# Substitutions in a minibinder against an NAD(P)-dependent oxidoreductase

The target was an NAD(P)-dependent oxidoreductase from Actinomycetes.

Target sequence: MSRITVIGGTGYAGSAIVAEAAARGHQVTSLSRSLPDAPVANVIHVQGDATDEAALSAPIEGADFVVAALAPRGPLAGTFREVNRTVARLADAAGATLFVVGGYSSLRPAPGADRFVTDLSHIPAELHGEILAGAALILEDLPATPPSLDWVFVSPALGFGAHAPG

Starting binder, the first template: QELVKIIVQFNESILSEEALELLELIMYVLFELASGNPNVLFQVPFKKTLDGEEEEVEVEEGGSLEVVVEKEDDVVYKTFFLKV

In silico complex, binder last:
């Protein structure tokens, strides 16, 4: 049993993580801008804006693990990197280990190949900002965090969420 | 489920048991959301390499996964490719 705080707990991956962690008996706190329509029993659902450091501070204090499952689009367009850096700083101060659920763009499609983010010529220009922000989080921002912070970045492959069988 | 176990095992020397359980949980969820897509690949970068050594790309044959380990600065990137 661990104390787990999920930032972005009503998003695609975040909501599934909240539900599974609660089902396994963990103490889960879920932060999101909107409360879920169907709250998970035995989860502390906190409404708050992740761009507001004060809203992040209380849910992260006392956590064993912080899971950042935020999207680099929508409300966080333009602020995604800053918000995640704040989450990392607060997790470090709390002595928590940080897990980040990220996108595919820092992955290589094959051993020795360039990372996806190095060539966005096949991606519509209006999506470049969010893709670049996602890659910069793992390639620049997380490596720059203090050595006292343990962190793990989990990057699903390009087919994730976009390609379901059938 | 077996792919998740293998990936978790590659991280046993550097993560606490509690962190490995959470890694397994997150990967289980992500795999389920992909509807069992066999092409799902994961990268588990972490900070905490002790030696700062540069390592060549390591490829392990014979398993269901190919694991590539890369060190850049203070980060170790482990990328898991599904063999087809």
């Amino acid at each position: 049993m661990s104390r787990i705080t999920v930032i972005g707990g009503t998003g695609y991956a975040g909501s599934a993580i909240v539900a599974e962690a609660a089902a396994r008996g963990h103490q889960v706190t879920s932060l999101s801008r909107s409360l879920p329509d169907a709250p998970v029993a035995n989860v502390i659902h906190v409404q708050g804006d992740a761009t507001d450091e004060a809203a992040l501070s209380a849910p992260i204090e006392g956590a064993d693990f912080v899971v950042a499952a935020l999207a680099p689009r929508g409300p966080l367009a333009g602020t995604f990197r800053e918000v995640n850096r704040t989450v990392a700083r607060l997790a470090d101060a709390a002595g928590a280990t940080l897990f980040v659920v990220g996108g595919y763009s820092s992955l290589r499609p094959a051993p020795g190949a360039d990372r996806f983010v190095t060539d966005l010529s096949h991606i519509p220009a209006e999506l470049h900002g969010e893709i670049l922000a996602g890659a910069a989080l793992i390639l620049e921002d997380l490596p720059a965090t203090p050595p006292s912070l343990d962190w793990v970045f989990v990057s699903p492959a390009l087919g994730f969420g976009a390609h379901a069988p059938g | 489920q077996e792919l998740v176990k293998i990936i978790v095992q590659f991280n046993e020397s550097i993560l606490s048991e509690e962190a490995l359980e959470l890694l397994e949980l997150i990967m289980y969820v992500l795999f389920e959301l992909a509807s069992g897509n066999p092409n799902v690949l994961f990268q588990v970068p972490f900070k905490k390499t002790l030696d700062g050594e540069e390592e060549e790309v390591e490829v392990e044959e014979g398993g269901s996964l190919e694991v590539v380990v890369e060190k850049e600065d203070d980060v170790v990137y482990k990328t898991f490719f599904l063999k087809v």

All structures and binding effects were computed, not measured, and may be mistaken.

## Design 1: E21D/L33G/S35D/E72W

E21D/L33G/S35D/E72W scored level with the template and was not kept. In the binder's first helix, L33G removed contacts with target Y12, A13, A16 and F160. Binder W72 lay against target R108, replacing a salt bridge to R115. The pose shifted, and binder K5 and I7 gained backbone hydrogen bonds to target A157 and S155, perhaps offsetting the losses.

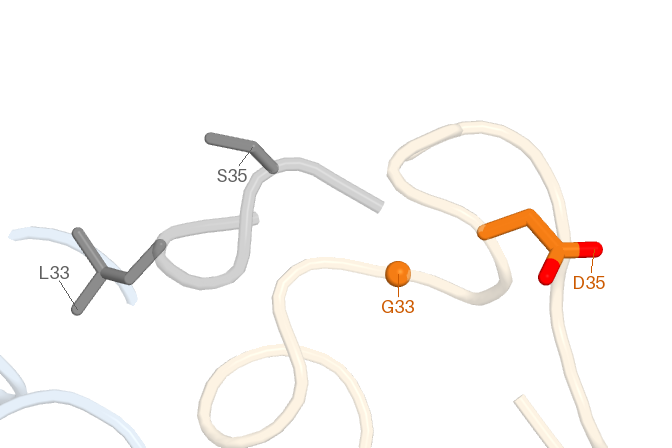
L33G/S35D, with the old binder overlaid on the new pose, old side chains gray, new ones orange, and no target residue (otherwise blue) near enough to draw. These views use one predicted model apiece and draw its polar contacts as dashes; the description keeps to bonds found in a majority of the models.

## Design 2: L22Q/V29L/V68D/F81M

L22Q/V29L/V68D/F81M scored far below the template. No reliable complex emerged, leaving only the old contacts as clues. Binder L22 had rested on target F65 and F99, and binder V68 on target P111. Polar replacements probably suited these nonpolar surfaces poorly, though no substitution was isolated.

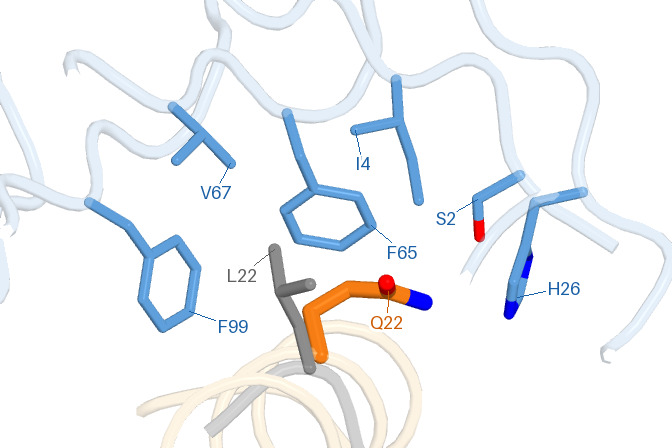
L22Q with target S2, I4, H26, F65, V67 and F99.

## Design 3: E2M/A34M/K47E

E2M/A34M/K47E scored above the template and replaced it. Binder M2 reached target F160 and binder M34 reached target P156, where the original residues had made little or no contact. K47E gave up target W151. In a shifted pose, the binder's first strand hydrogen-bonded through K5 and I7 to the backbone of target A157 and S155. Similar bonds had brought no net gain in design 1, so the added hydrophobic coverage may have mattered too.

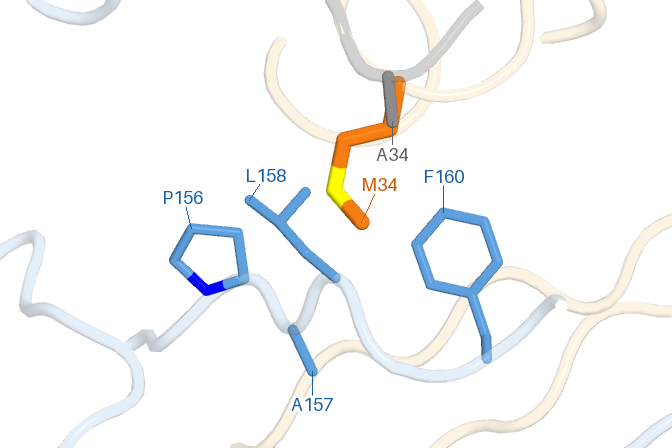
A34M with target P156, A157, L158 and F160.

## Design 4: I6Q/N11Y/I26L

With I6Q/N11Y/I26L, the design scored about the same as the template, which stayed. Binder L26 still met target I17 and F99 but missed V67 and V154, and N11Y lost hydrogen bonds to target L149 and W151. As the binder moved, its K5 left target A157, while its L30 gained target V154 and F160, possibly compensating.

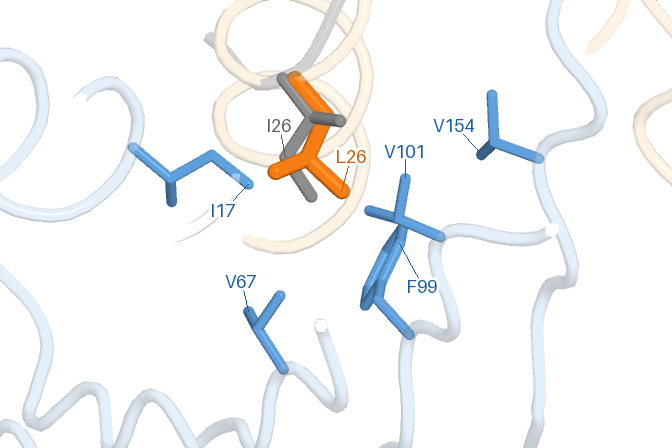
I26L with target I17, V67, F99, V101 and V154.

## Design 5: I7V/N11P/S13K/E32R

I7V/N11P/S13K/E32R scored far above the template, and all four substitutions were carried forward. In a binder loop, S13 had lacked a stable partner, whereas K13 formed a salt bridge with target D150 and hydrogen bonds to the backbone of P147 and L149. Lysine's long, positively charged side chain suits a carboxylate flanked by carbonyls, making it a plausible but unproven source of the gain.

Binder V7 preserved the isoleucine's contacts, and binder P11 stayed against target W151 without the asparagine's hydrogen bonds. Binder R32 only grazed target E20.

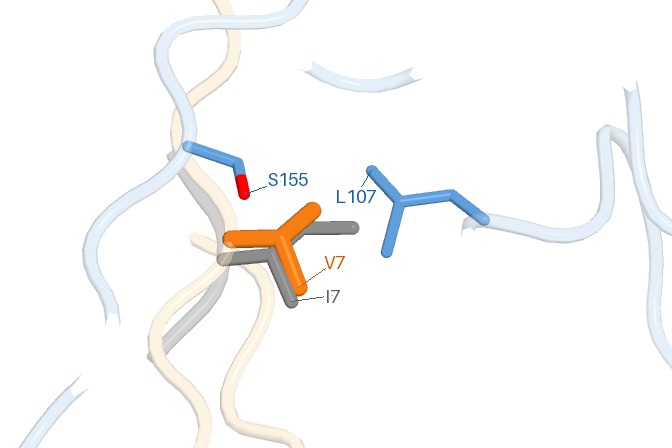
I7V with target L107 and S155.

## Design 6: K13D/E24Y/Y28K

K13D/E24Y/Y28K scored far below the new template. K13D erased the lysine's contacts and put a negative charge where the binder had engaged target D150. E24Y broke a salt bridge to target R24, while Y28K brought a positive charge near that arginine. All three plausibly worsened the charge match.

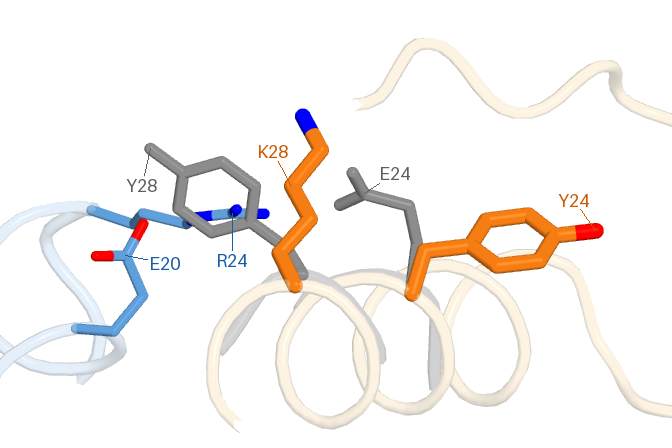
E24Y/Y28K with target E20 and R24.

## Design 7: Q9W/P11M/Y28N/E70I

The design carrying Q9W/P11M/Y28N/E70I also scored far below the template. Binder Q9 had touched target I138 and paired with the F153 backbone, and binder P11 had leaned on target W151. Neither larger replacement held a contact. The pose moved, and binder K5 and V7 lost contacts too, suggesting that the first strand had been dislodged.

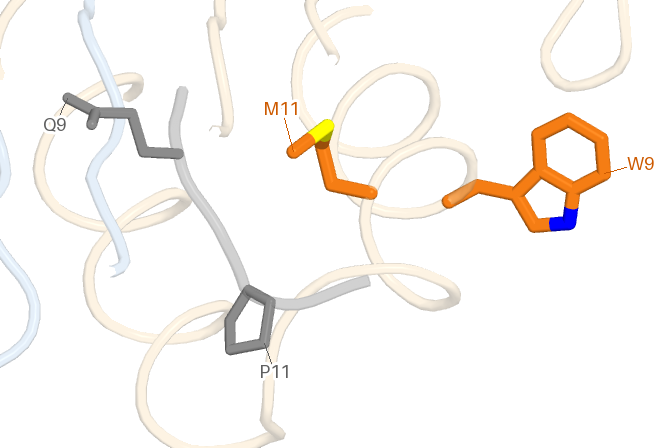
Q9W/P11M, with the old binder overlaid on the new pose and no target residue near enough to draw.

## Design 8: L20Q/Y28I/M34E/E70K

L20Q/Y28I/M34E/E70K scored on a par with the template and was not adopted. Binder M34 had covered target P156, L158, G159 and F160, whereas glutamate reached only P156. Y28I surrendered its contact with target E20. Binder E24 lost its salt bridge to target R24 as binder R32 gained one to target E20, so these contacts appeared exchangeable.

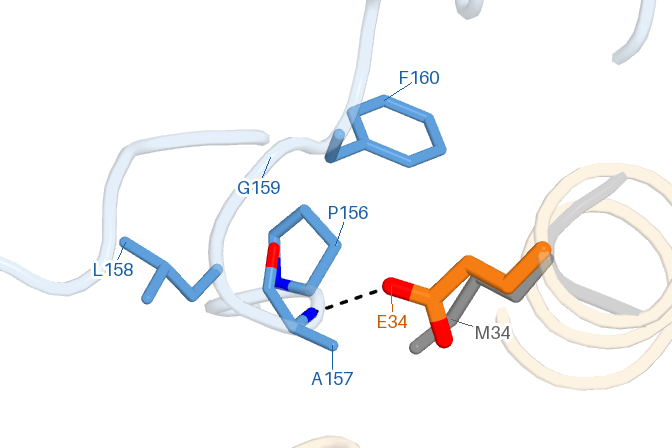
M34E with target P156, A157, L158, G159 and F160.

## Design 9: P11D/L15F/L22Y/L23E

P11D/L15F/L22Y/L23E scored far below the template, and the binder could not be placed reliably. Its L22 and L23 had shared target F99, while its P11 and L15 had touched target W151 and V152. Burying acids or a bulkier tyrosine against these hydrophobic residues was probably costly, but the effects could not be separated.

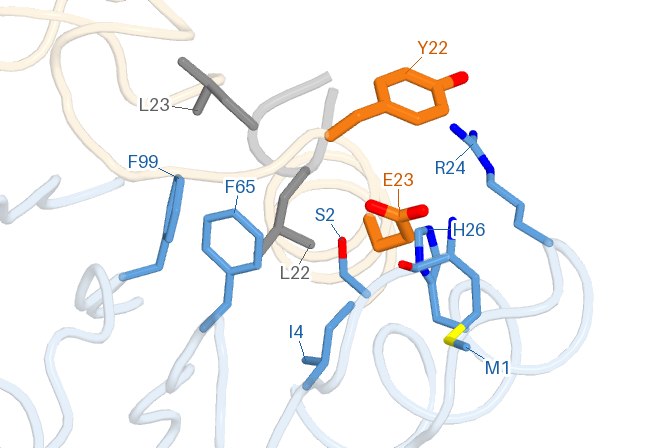
L22Y/L23E overlaid on the template's pose, with target residues including I4, H26, F65 and F99.

## Design 10: V8S/E18V/L22V

With V8S/E18V/L22V, the binder scored far below the template. Both new valines retained their predecessors' partners, target F65 and, for binder V22, also target F99. V8S lost light contact with target V152, F153 and V154, and in the altered pose binder K5 and V7 lost target A157 and L107. Serine favors strands less than valine does, which may have loosened the pairing.

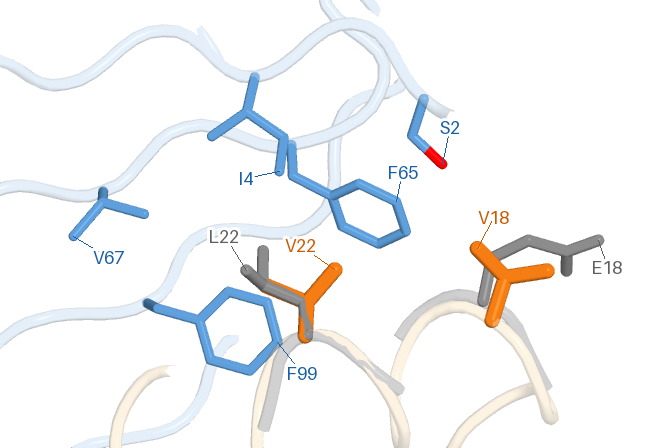
E18V/L22V with target S2, I4, F65, V67 and F99.

## Design 11: P11S/V29H/E72T

P11S/V29H/E72T scored far below the template. Binder S11 gained hydrogen bonds to target W151, but nearby binder K13 lost its bond to target P147 and its salt bridge to D150. V29H put a more polar ring on the helix face and lost target I17. E72T removed salt bridges to target R108 and R115. Together, these losses probably outweighed the new bonds.

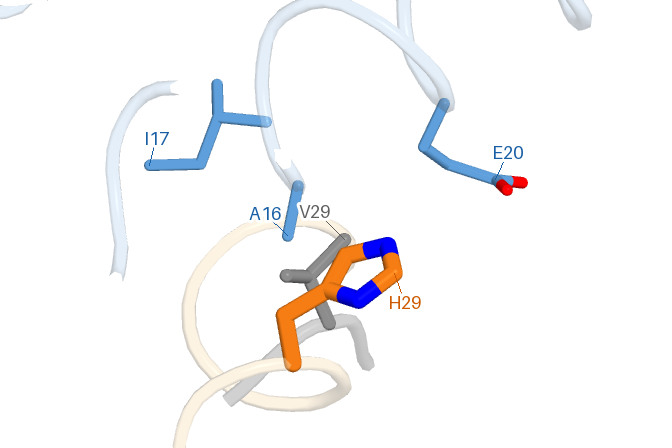
V29H with target A16, I17 and E20.

## Design 12: A19Q/T49F/Y77E

A19Q/T49F/Y77E scored below the template. Binder Q19 kept target F65 and added hydrogen bonds to T97 and D150. Y77E traded packing against target L107 for a salt bridge to R115, and binder position 49 remained out of contact. The contacts did not readily explain the decline, though new polar bonds may not have repaid the cost of shedding water.

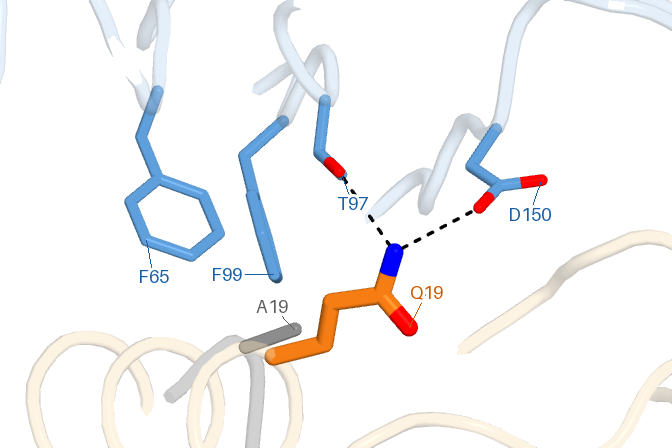
A19Q with target F65, T97, F99 and D150.

## Design 13: E21Q/Y28R/M34L

E21Q/Y28R/M34L scored roughly even with the template, which was retained. Of the methionine's partners, binder L34 kept only target P156. Binder R28 approached the like-charged target R24, while binder R32 gained a salt bridge to target E20. Alongside design 8, this tolerance suggested that K13D had been the main liability in design 6.

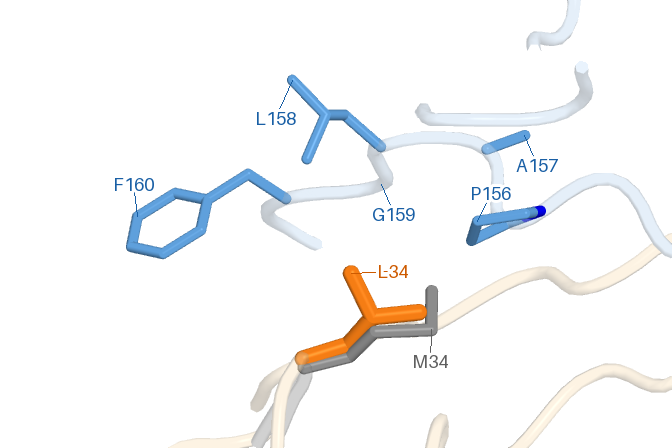
M34L with target P156, A157, L158, G159 and F160.

## Design 14: K5F/V8W/E18S/E21I

The K5F/V8W/E18S/E21I design scored far below the template. K5F lost backbone hydrogen bonds to target A157 and L158. Binder W8 took up target I138, W151 and F153, formerly partners of binder Q9 and P11, and binder V7 came away from target L107 and S155. The strand seemed to have slipped out of register, a loss that new aromatic packing apparently could not repay.

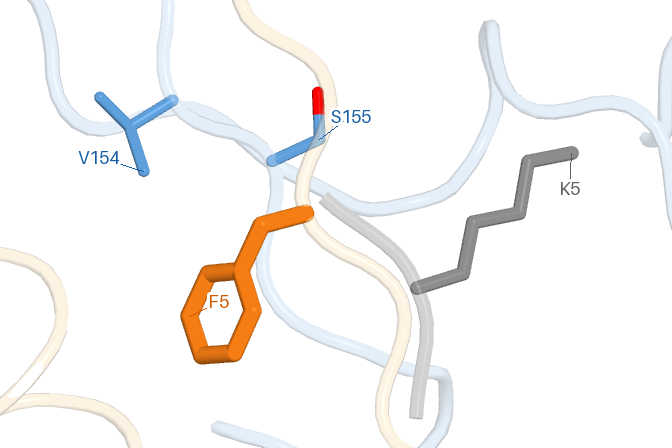
K5F with target V154 and S155, the old binder overlaid on the new pose.

## Design 15: I6Y/I26W/M34F

I6Y/I26W/M34F scored far below the template and yielded no dependable pose. Binder I26 had nestled among target I17, V67, F99 and V154. Leucine had been tolerated there, but tryptophan was plausibly too large. The other two aromatics, both at positions near target P156, could also have caused crowding.

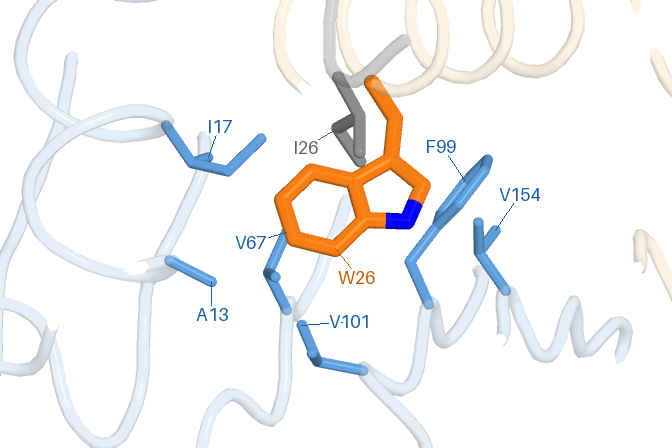
I26W with target A13, I17, V67, F99, V101 and V154.

## What the predictions favored

The best was design 5, which carried E2M/I7V/N11P/S13K/E32R/A34M/K47E, scored far above the start and had a confidently predicted interface.

Final binder: QMLVKIVVQFPEKILSEEALELLELIMYVLFRLMSGNPNVLFQVPFEKTLDGEEEEVEVEEGGSLEVVVEKEDDVVYKTFFLKV

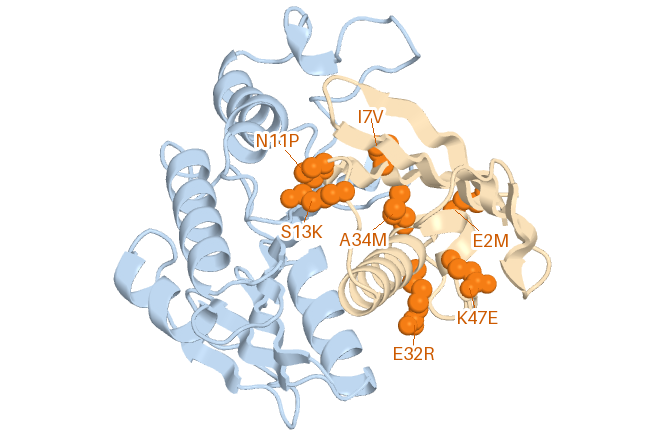
The final complex, with the target pale blue, the binder pale orange and side chains differing from the start as orange spheres.

The predictions favored a binder strand paired through K5, V7 and Q9 with the target backbone from F153 to L158, followed by a lysine at binder position 13 to engage target D150 and nearby carbonyls. On the helix, they favored medium-sized aliphatic side chains: binder L22 and L23 at the target's F65/F99 patch, and binder I26 and V29 around target I17. Binder E72 and Y77 added, respectively, salt bridges to target R108 and R115 and packing against target L107. Binder positions 21, 28 and 34 accepted varied chemistry.

Because substitutions always came in groups, the features to avoid remained inferences: bulky or polar replacements that displaced the binder's first strand, an acid at its position 13, and polar or oversized side chains on the central hydrophobic face of its helix.